# Nanobody design against a DUF427 domain-containing protein

The target was a DUF427 domain-containing protein from a Rhodospirillaceae bacterium.

Target sequence: MSNKSPGFERKPDYPLSISKADGRVQVMYRGEKLAESTRALRMTESTYDPVFYIPKGDVRLELLEATDHSTHCPFKGDASYWSIASGGATAVNAVWAYETPYDEVAEITGALAFYASKVDAIEFDAN

Starting nanobody, numbered sequentially along the chain: QVQLQESGGGLVQPGGSLRLSCAASGDIFIFNTMGWYRQSPGKQRELVATITSNGRTNHVYSVKGRFTISRENAKNAWYLQMNSLKPEDTGVYYCHAQIHPAAESWGQGTQVTVSS

The two are predicted to dock like this:
Amino acid sequence: MSNKSPGFERKPDYPLSISKADGRVQVMYRGEKLAESTRALRMTESTYDPVFYIPKGDVRLELLEATDHSTHCPFKGDASYWSIASGGATAVNAVWAYETPYDEVAEITGALAFYASKVDAIEFDAN
Amino acid sequence: QVQLQESGGGLVQPGGSLRLSCAASGDIFIFNTMGWYRQSPGKQRELVATITSNGRTNHVYSVKGRFTISRENAKNAWYLQMNSLKPEDTGVYYCHAQIHPAAESWGQGTQVTVSS
């Protein structure tokens, strides 16, 4: 079944690329390692800083609480959100994923991304 | 950077109406979320309403049924229709856009005063 992006239909040259990060990504929050992955994808989009998309299997999901917050990107689809509840603190809606992304970015299906401003560190060690 | 400019604020009696407008310098079709926030005296800025790029709206409970957010992609603008205004709605109203998870923009604010 086709799930074509209305964004790319309107703007076919919109700058967005996805590649393997080719290294190790770690996400740190209040003394906890929330994620560690050598399978992350790196997305570059327009003029924005790159975003790592980390497979759920490499994320400590027990430290995340799903919320009813949602957003929509015309290039990527509907985003679902989680808060981080760890170390006696809560980072509200600090994590997102596209569970049913548009076809053009299907590679990021279900992978989690973190707001850099709501975690202590997102570290990348290149191979 | 995308620039946002509010208009439509002012002084109005309780029960009255105002329509706020936010004009954007970019193509709002590609924005993730557009919204309105307000800041009452002595309080922190709080969400009022949002609209997503595909038209889904959310309004906080205190304004539900009285305020309506909408957008016009052709004019790169979104609006807040405020009906049945109460003194509690007094504050500075800011438009906001979350263009991308790593990029947001705020307007400079417009004063809304609901007073006899």

All structures and binding effects described here were predicted by computation, and none was measured experimentally.

## N32Y in CDR1

The first candidate replaced binder Asn32, which rested against target Cys73, with tyrosine. It underperformed the starting design in silico, so the start remained the running best. Tyr32 touched target Thr71 and Cys73 and hydrogen-bonded to Lys76 and Tyr98, but binder His100 lost its packing against target Glu45. Accommodating the ring may have cost more than the new bonds returned.

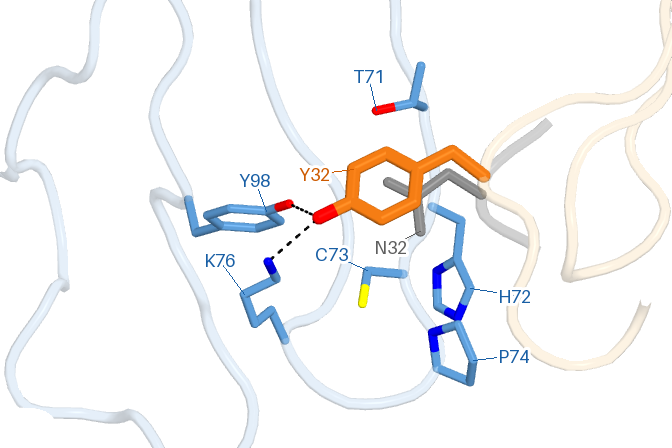
Close-up of N32Y near target Thr71, Cys73, Lys76 and Tyr98, with the old side chain in gray, the new one in orange and target residues in blue. Dashes in these pictures mark polar contacts in a single prediction; some don't hold up in repeat predictions, and the text doesn't count them.

## D27R in CDR1

Binder Asp27 formed salt bridges with target Arg10 and Lys11, and D27R reversed its charge. In silico, the candidate underperformed the running best by a wide margin and was dropped. No reliable pose emerged, but arginine would plausibly be repelled by the basic pair that aspartate had attracted.

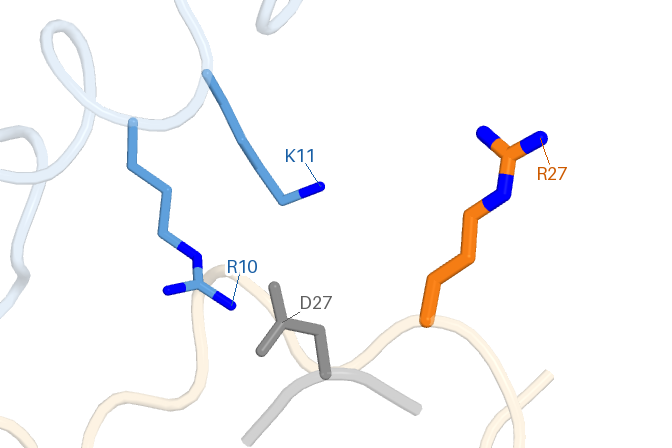
D27R near target Arg10 and Lys11, with the variant laid onto the earlier design's pose.

## A102L in CDR3

Binder Ala102, which only grazed target Tyr48, became leucine. This candidate outperformed the running best in silico and took its place. Leu102 lay against target Asp49 and Val51, suggesting that the longer nonpolar side chain covered surface that a methyl group could not reach.

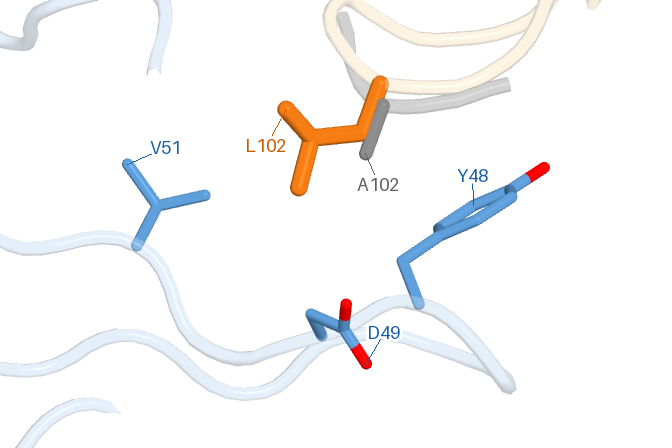
A102L beside target Tyr48, Asp49 and Val51.

## F29L in CDR1

F29L removed an aromatic ring that sat against target Gly7, Arg10 and Pro74. The result was a large underperformance in silico, and phenylalanine stayed. Of those partners, Leu29 kept only Arg10. Binder Thr52 gained contact with target His72, while binder Ser53 lost its hydrogen bond to that residue's backbone. The broad ring was probably needed to span the gap between the target's helix and the loop carrying Pro74.

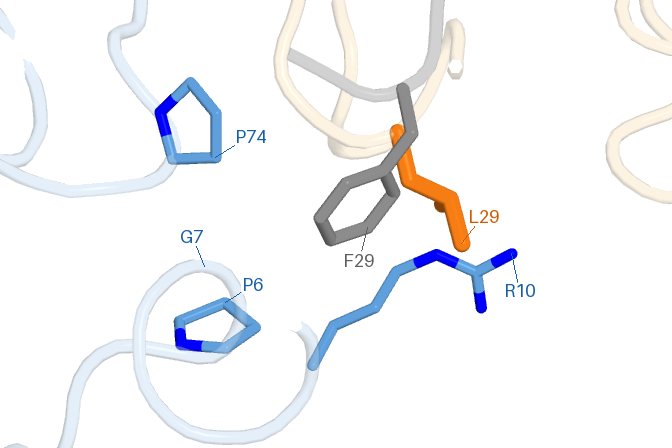
F29L among target Pro6, Gly7, Arg10 and Pro74.

## P101W in CDR3

Binder Pro101 nestled against target Trp96 and Tyr115, and this change put tryptophan there. The candidate strongly underperformed the running best in silico and was set aside. Trp101 kept both partners and reached target Val51, but binder Leu102 lost Val51, and binder Phe29 lost target Gly7 and Pro74. The bulky indole appeared to displace its neighbor and disturb the wider fit.

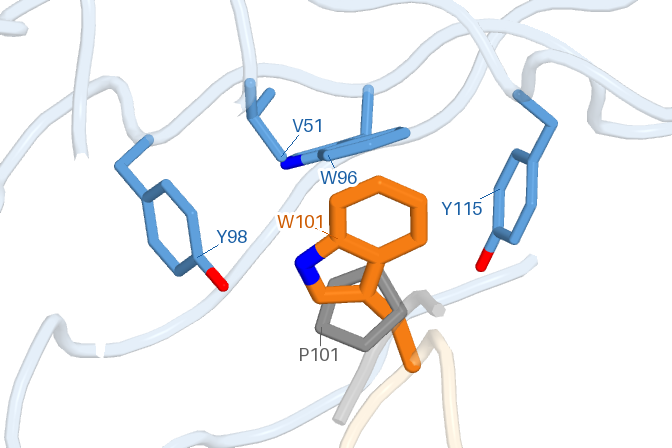
P101W with target Val51, Trp96, Tyr98 and Tyr115.

## L102G in CDR3

L102G stripped away the binder side chain that covered target Asp49 and Val51. Leucine was retained, as the glycine candidate underperformed badly in silico. Gly102 merely brushed target Tyr115, and a new hydrogen bond from binder Gln98 to that tyrosine did not compensate. Together with the alanine comparison, this suggested that the site rewarded nonpolar bulk, although glycine may also have loosened the loop.

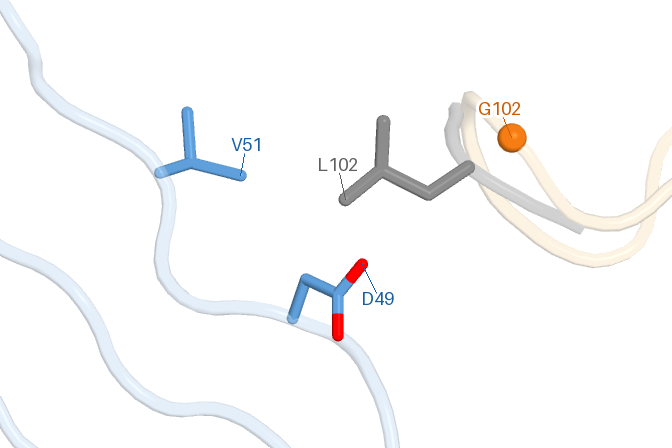
L102G next to target Asp49 and Val51.

## R56I in CDR2

Binder Arg56, which hydrogen-bonded to target Ser70 and formed a salt bridge with Asp78, was changed to isoleucine. The candidate fell far short in silico, underperforming the running best, and was discarded. Ile56 made no lasting contact with the target. It presumably lacked both the reach and the positive charge that this polar patch called for.

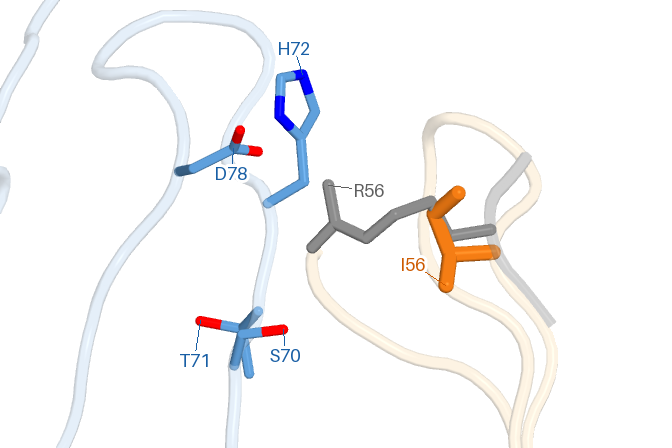
R56I near target Ser70, Thr71, His72 and Asp78.

## P101E in CDR3

P101E placed an acid where the binder's proline met target Trp96 and Tyr115. Outperforming the running best in silico, this candidate was carried forward with Leu102. Glu101 preserved the aromatic packing, formed a salt bridge with target Lys76 and hydrogen-bonded to Tyr98, while its backbone bonded to Tyr115. Binder Leu102 also reached target Tyr115, though binder Phe29 lost target Pro74. The polar partners at this aromatic site likely outweighed any repulsion from nearby target Glu45.

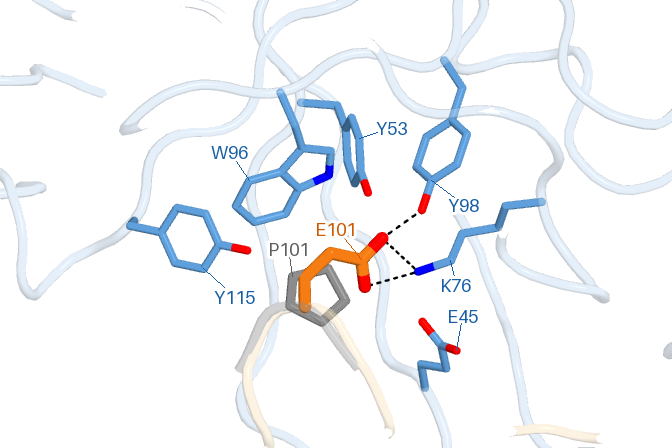
P101E among target Glu45, Lys76, Trp96, Tyr98 and Tyr115.

## A103R in CDR3

Binder Ala103 leaned on target Tyr48 and was swapped for arginine. The candidate roughly matched the running best in silico, and alanine was kept. Arg103 touched the same tyrosine without finding another partner, so its extra length and charge apparently added little.

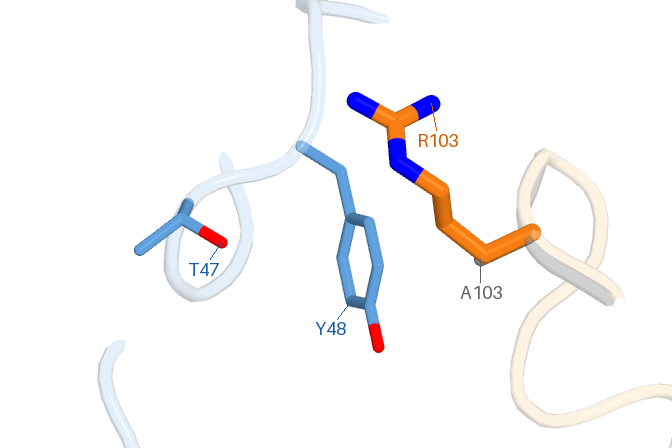
A103R beside target Thr47 and Tyr48.

## T33L in CDR1

T33L lengthened a binder residue that had only skimmed target Thr71. In silico it outperformed the running best, and Leu33 joined Glu101 and Leu102 in the design carried forward. Leu33 and binder Thr52 both settled against target Thr71, binder Asn32 formed a backbone-to-backbone hydrogen bond with target His72, and binder Phe29 regained target Pro74. Binder Asn54 gave up its hydrogen bond to target His72. Leucine probably filled a gap and helped seat CDR1 along this target strand.

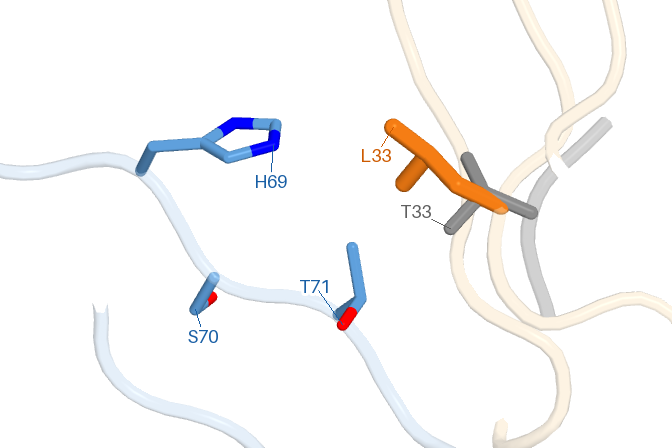
T33L near target His69, Ser70 and Thr71.

## S53W in CDR2

Binder Ser53 hydrogen-bonded to target His72, including its backbone, and touched Pro74. With tryptophan in its place, the candidate underperformed in silico and was not kept. Trp53 found no stable contact, binder Thr52 shifted from target Thr71 to His72, and binder His100 lost its packing on target Glu45. The site seemed to suit a small hydroxyl that could approach the target backbone closely.

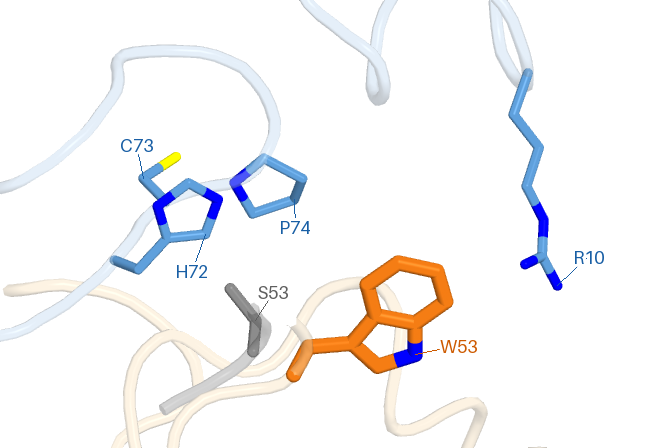
S53W with target Arg10, His72, Cys73 and Pro74.

## D27T in CDR1

D27T substituted neutral threonine for the binder aspartate paired with target Arg10 and Lys11. A steep drop followed in silico, with the candidate underperforming the running best, so Asp27 remained. Thr27 held no persistent contact, and binder Phe29 lost target Gly7, Arg10 and Pro74. New contacts from binder Ile30 to target Pro74 and from binder Asn54 to target His72 did not make up for this. Alongside D27R, the result implied that a negative charge anchored this end of CDR1.

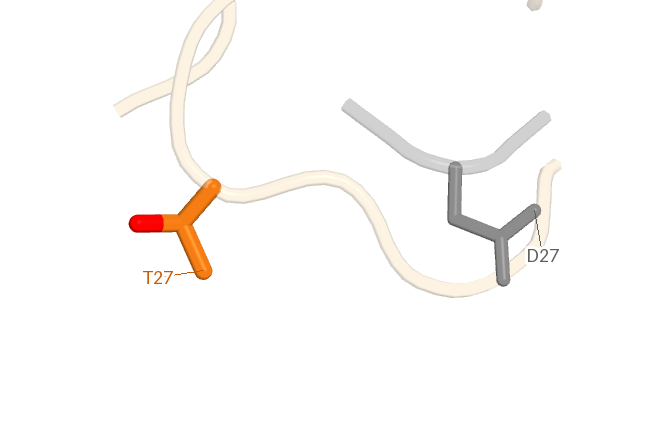
Close-up of D27T, with the old binder laid onto the new pose.

## S53R in CDR2

Arginine was tried in place of binder Ser53, the partner of target His72 and Pro74. This candidate underperformed heavily in silico and left the running best unchanged. Its pose was too uncertain for contacts to explain the result. Like tryptophan, arginine may simply have been too large for the space.

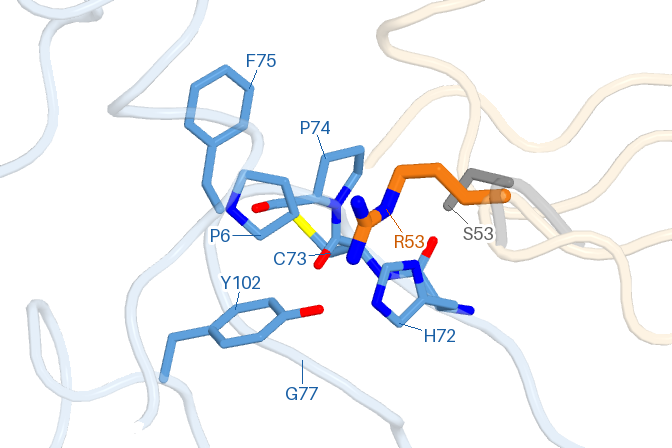
S53R near target His72, Cys73, Pro74 and Phe75, with the variant laid onto the earlier design's pose.

## E101D in CDR3

E101D shortened the binder acid that paired with target Lys76 and lay among Trp96, Tyr98 and Tyr115. The candidate was about level with the running best in silico, and glutamate stayed. Asp101 kept the salt bridge and the hydrogen bonds to target Tyr98 and Tyr115, and it traded packing on Tyr115 for a hydrogen bond to Trp96. The carboxylate evidently mattered more than its exact reach.

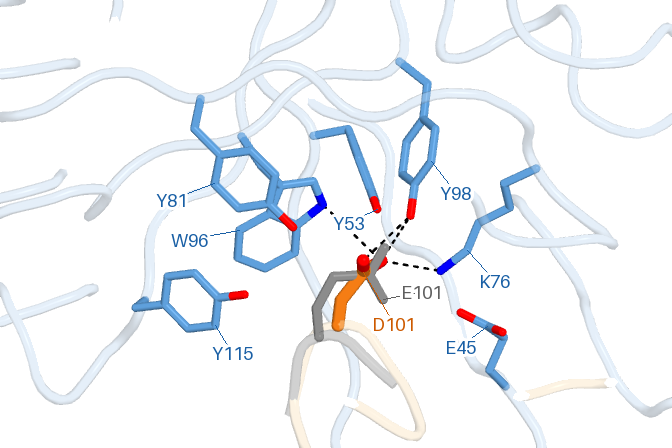
E101D among target Glu45, Lys76, Trp96, Tyr98 and Tyr115.

## L33S in CDR1

Binder Leu33, seated against target Thr71, was reduced to serine. The change was rejected after the candidate underperformed the running best by a large margin in silico. Ser33 made no consistent contact, and binder Asn32 lost its backbone bond to target His72. Binder Phe29 slid from target Gly7 and Pro74 toward Pro6, while binder Asn54 regained its bond to target His72. This supported the inference that leucine's bulk held CDR1 in position better than threonine or serine could.

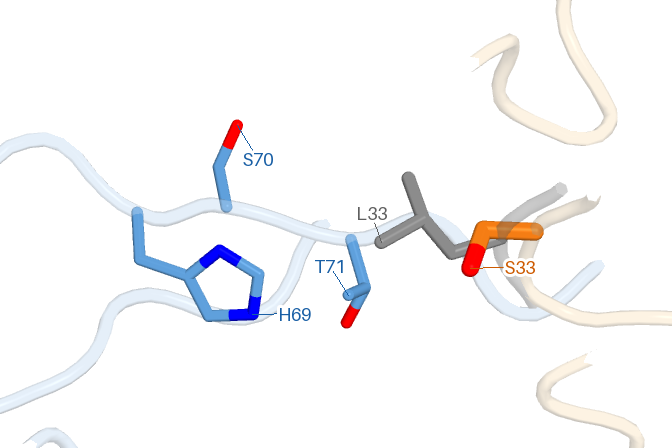
L33S near target His69, Ser70 and Thr71.

## The final design

The overall best combined A102L, P101E and T33L. It far outperformed the starting nanobody in silico, and its interface was predicted with confidence.

Final sequence: QVQLQESGGGLVQPGGSLRLSCAASGDIFIFNLMGWYRQSPGKQRELVATITSNGRTNHVYSVKGRFTISRENAKNAWYLQMNSLKPEDTGVYYCHAQIHELAESWGQGTQVTVSS

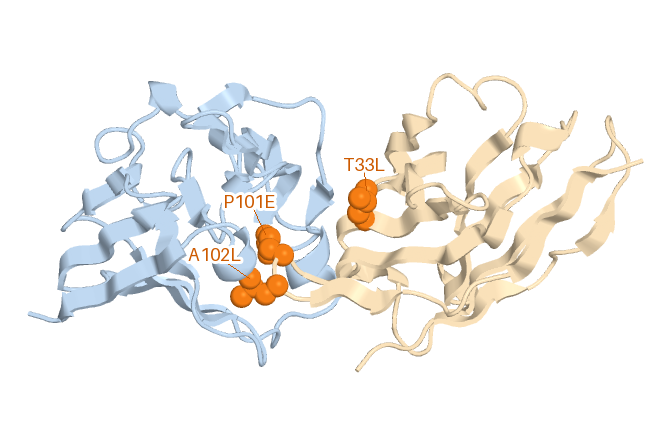
The whole final complex, with the target in pale blue, the binder in pale orange and the side chains that differ from the start as orange spheres.

## What this target wants from a binder

In CDR1, the predictions favored an acid at 27 facing target Arg10 and Lys11, an aromatic ring at 29 spanning Gly7, Arg10 and Pro74, and a leucine-sized nonpolar group at 33 against Thr71. In CDR2, they favored a small hydrogen-bonding residue at 53 beside target His72 and a long basic one at 56 reaching Ser70 and Asp78. In CDR3, they favored either acid at 101 for target Lys76 and Tyr98, and leucine at 102 over Asp49 and Val51. Binder position 103 accepted alanine or arginine, while binder Ile30 and His100 contacted the target but were never varied.

The predictions argued against removing the charges at binder positions 27 and 56, shrinking 29, 33 or 102, and putting bulky side chains at 32, 53 or 101. Added contacts were no guarantee of better predicted binding when they came with losses elsewhere in the interface.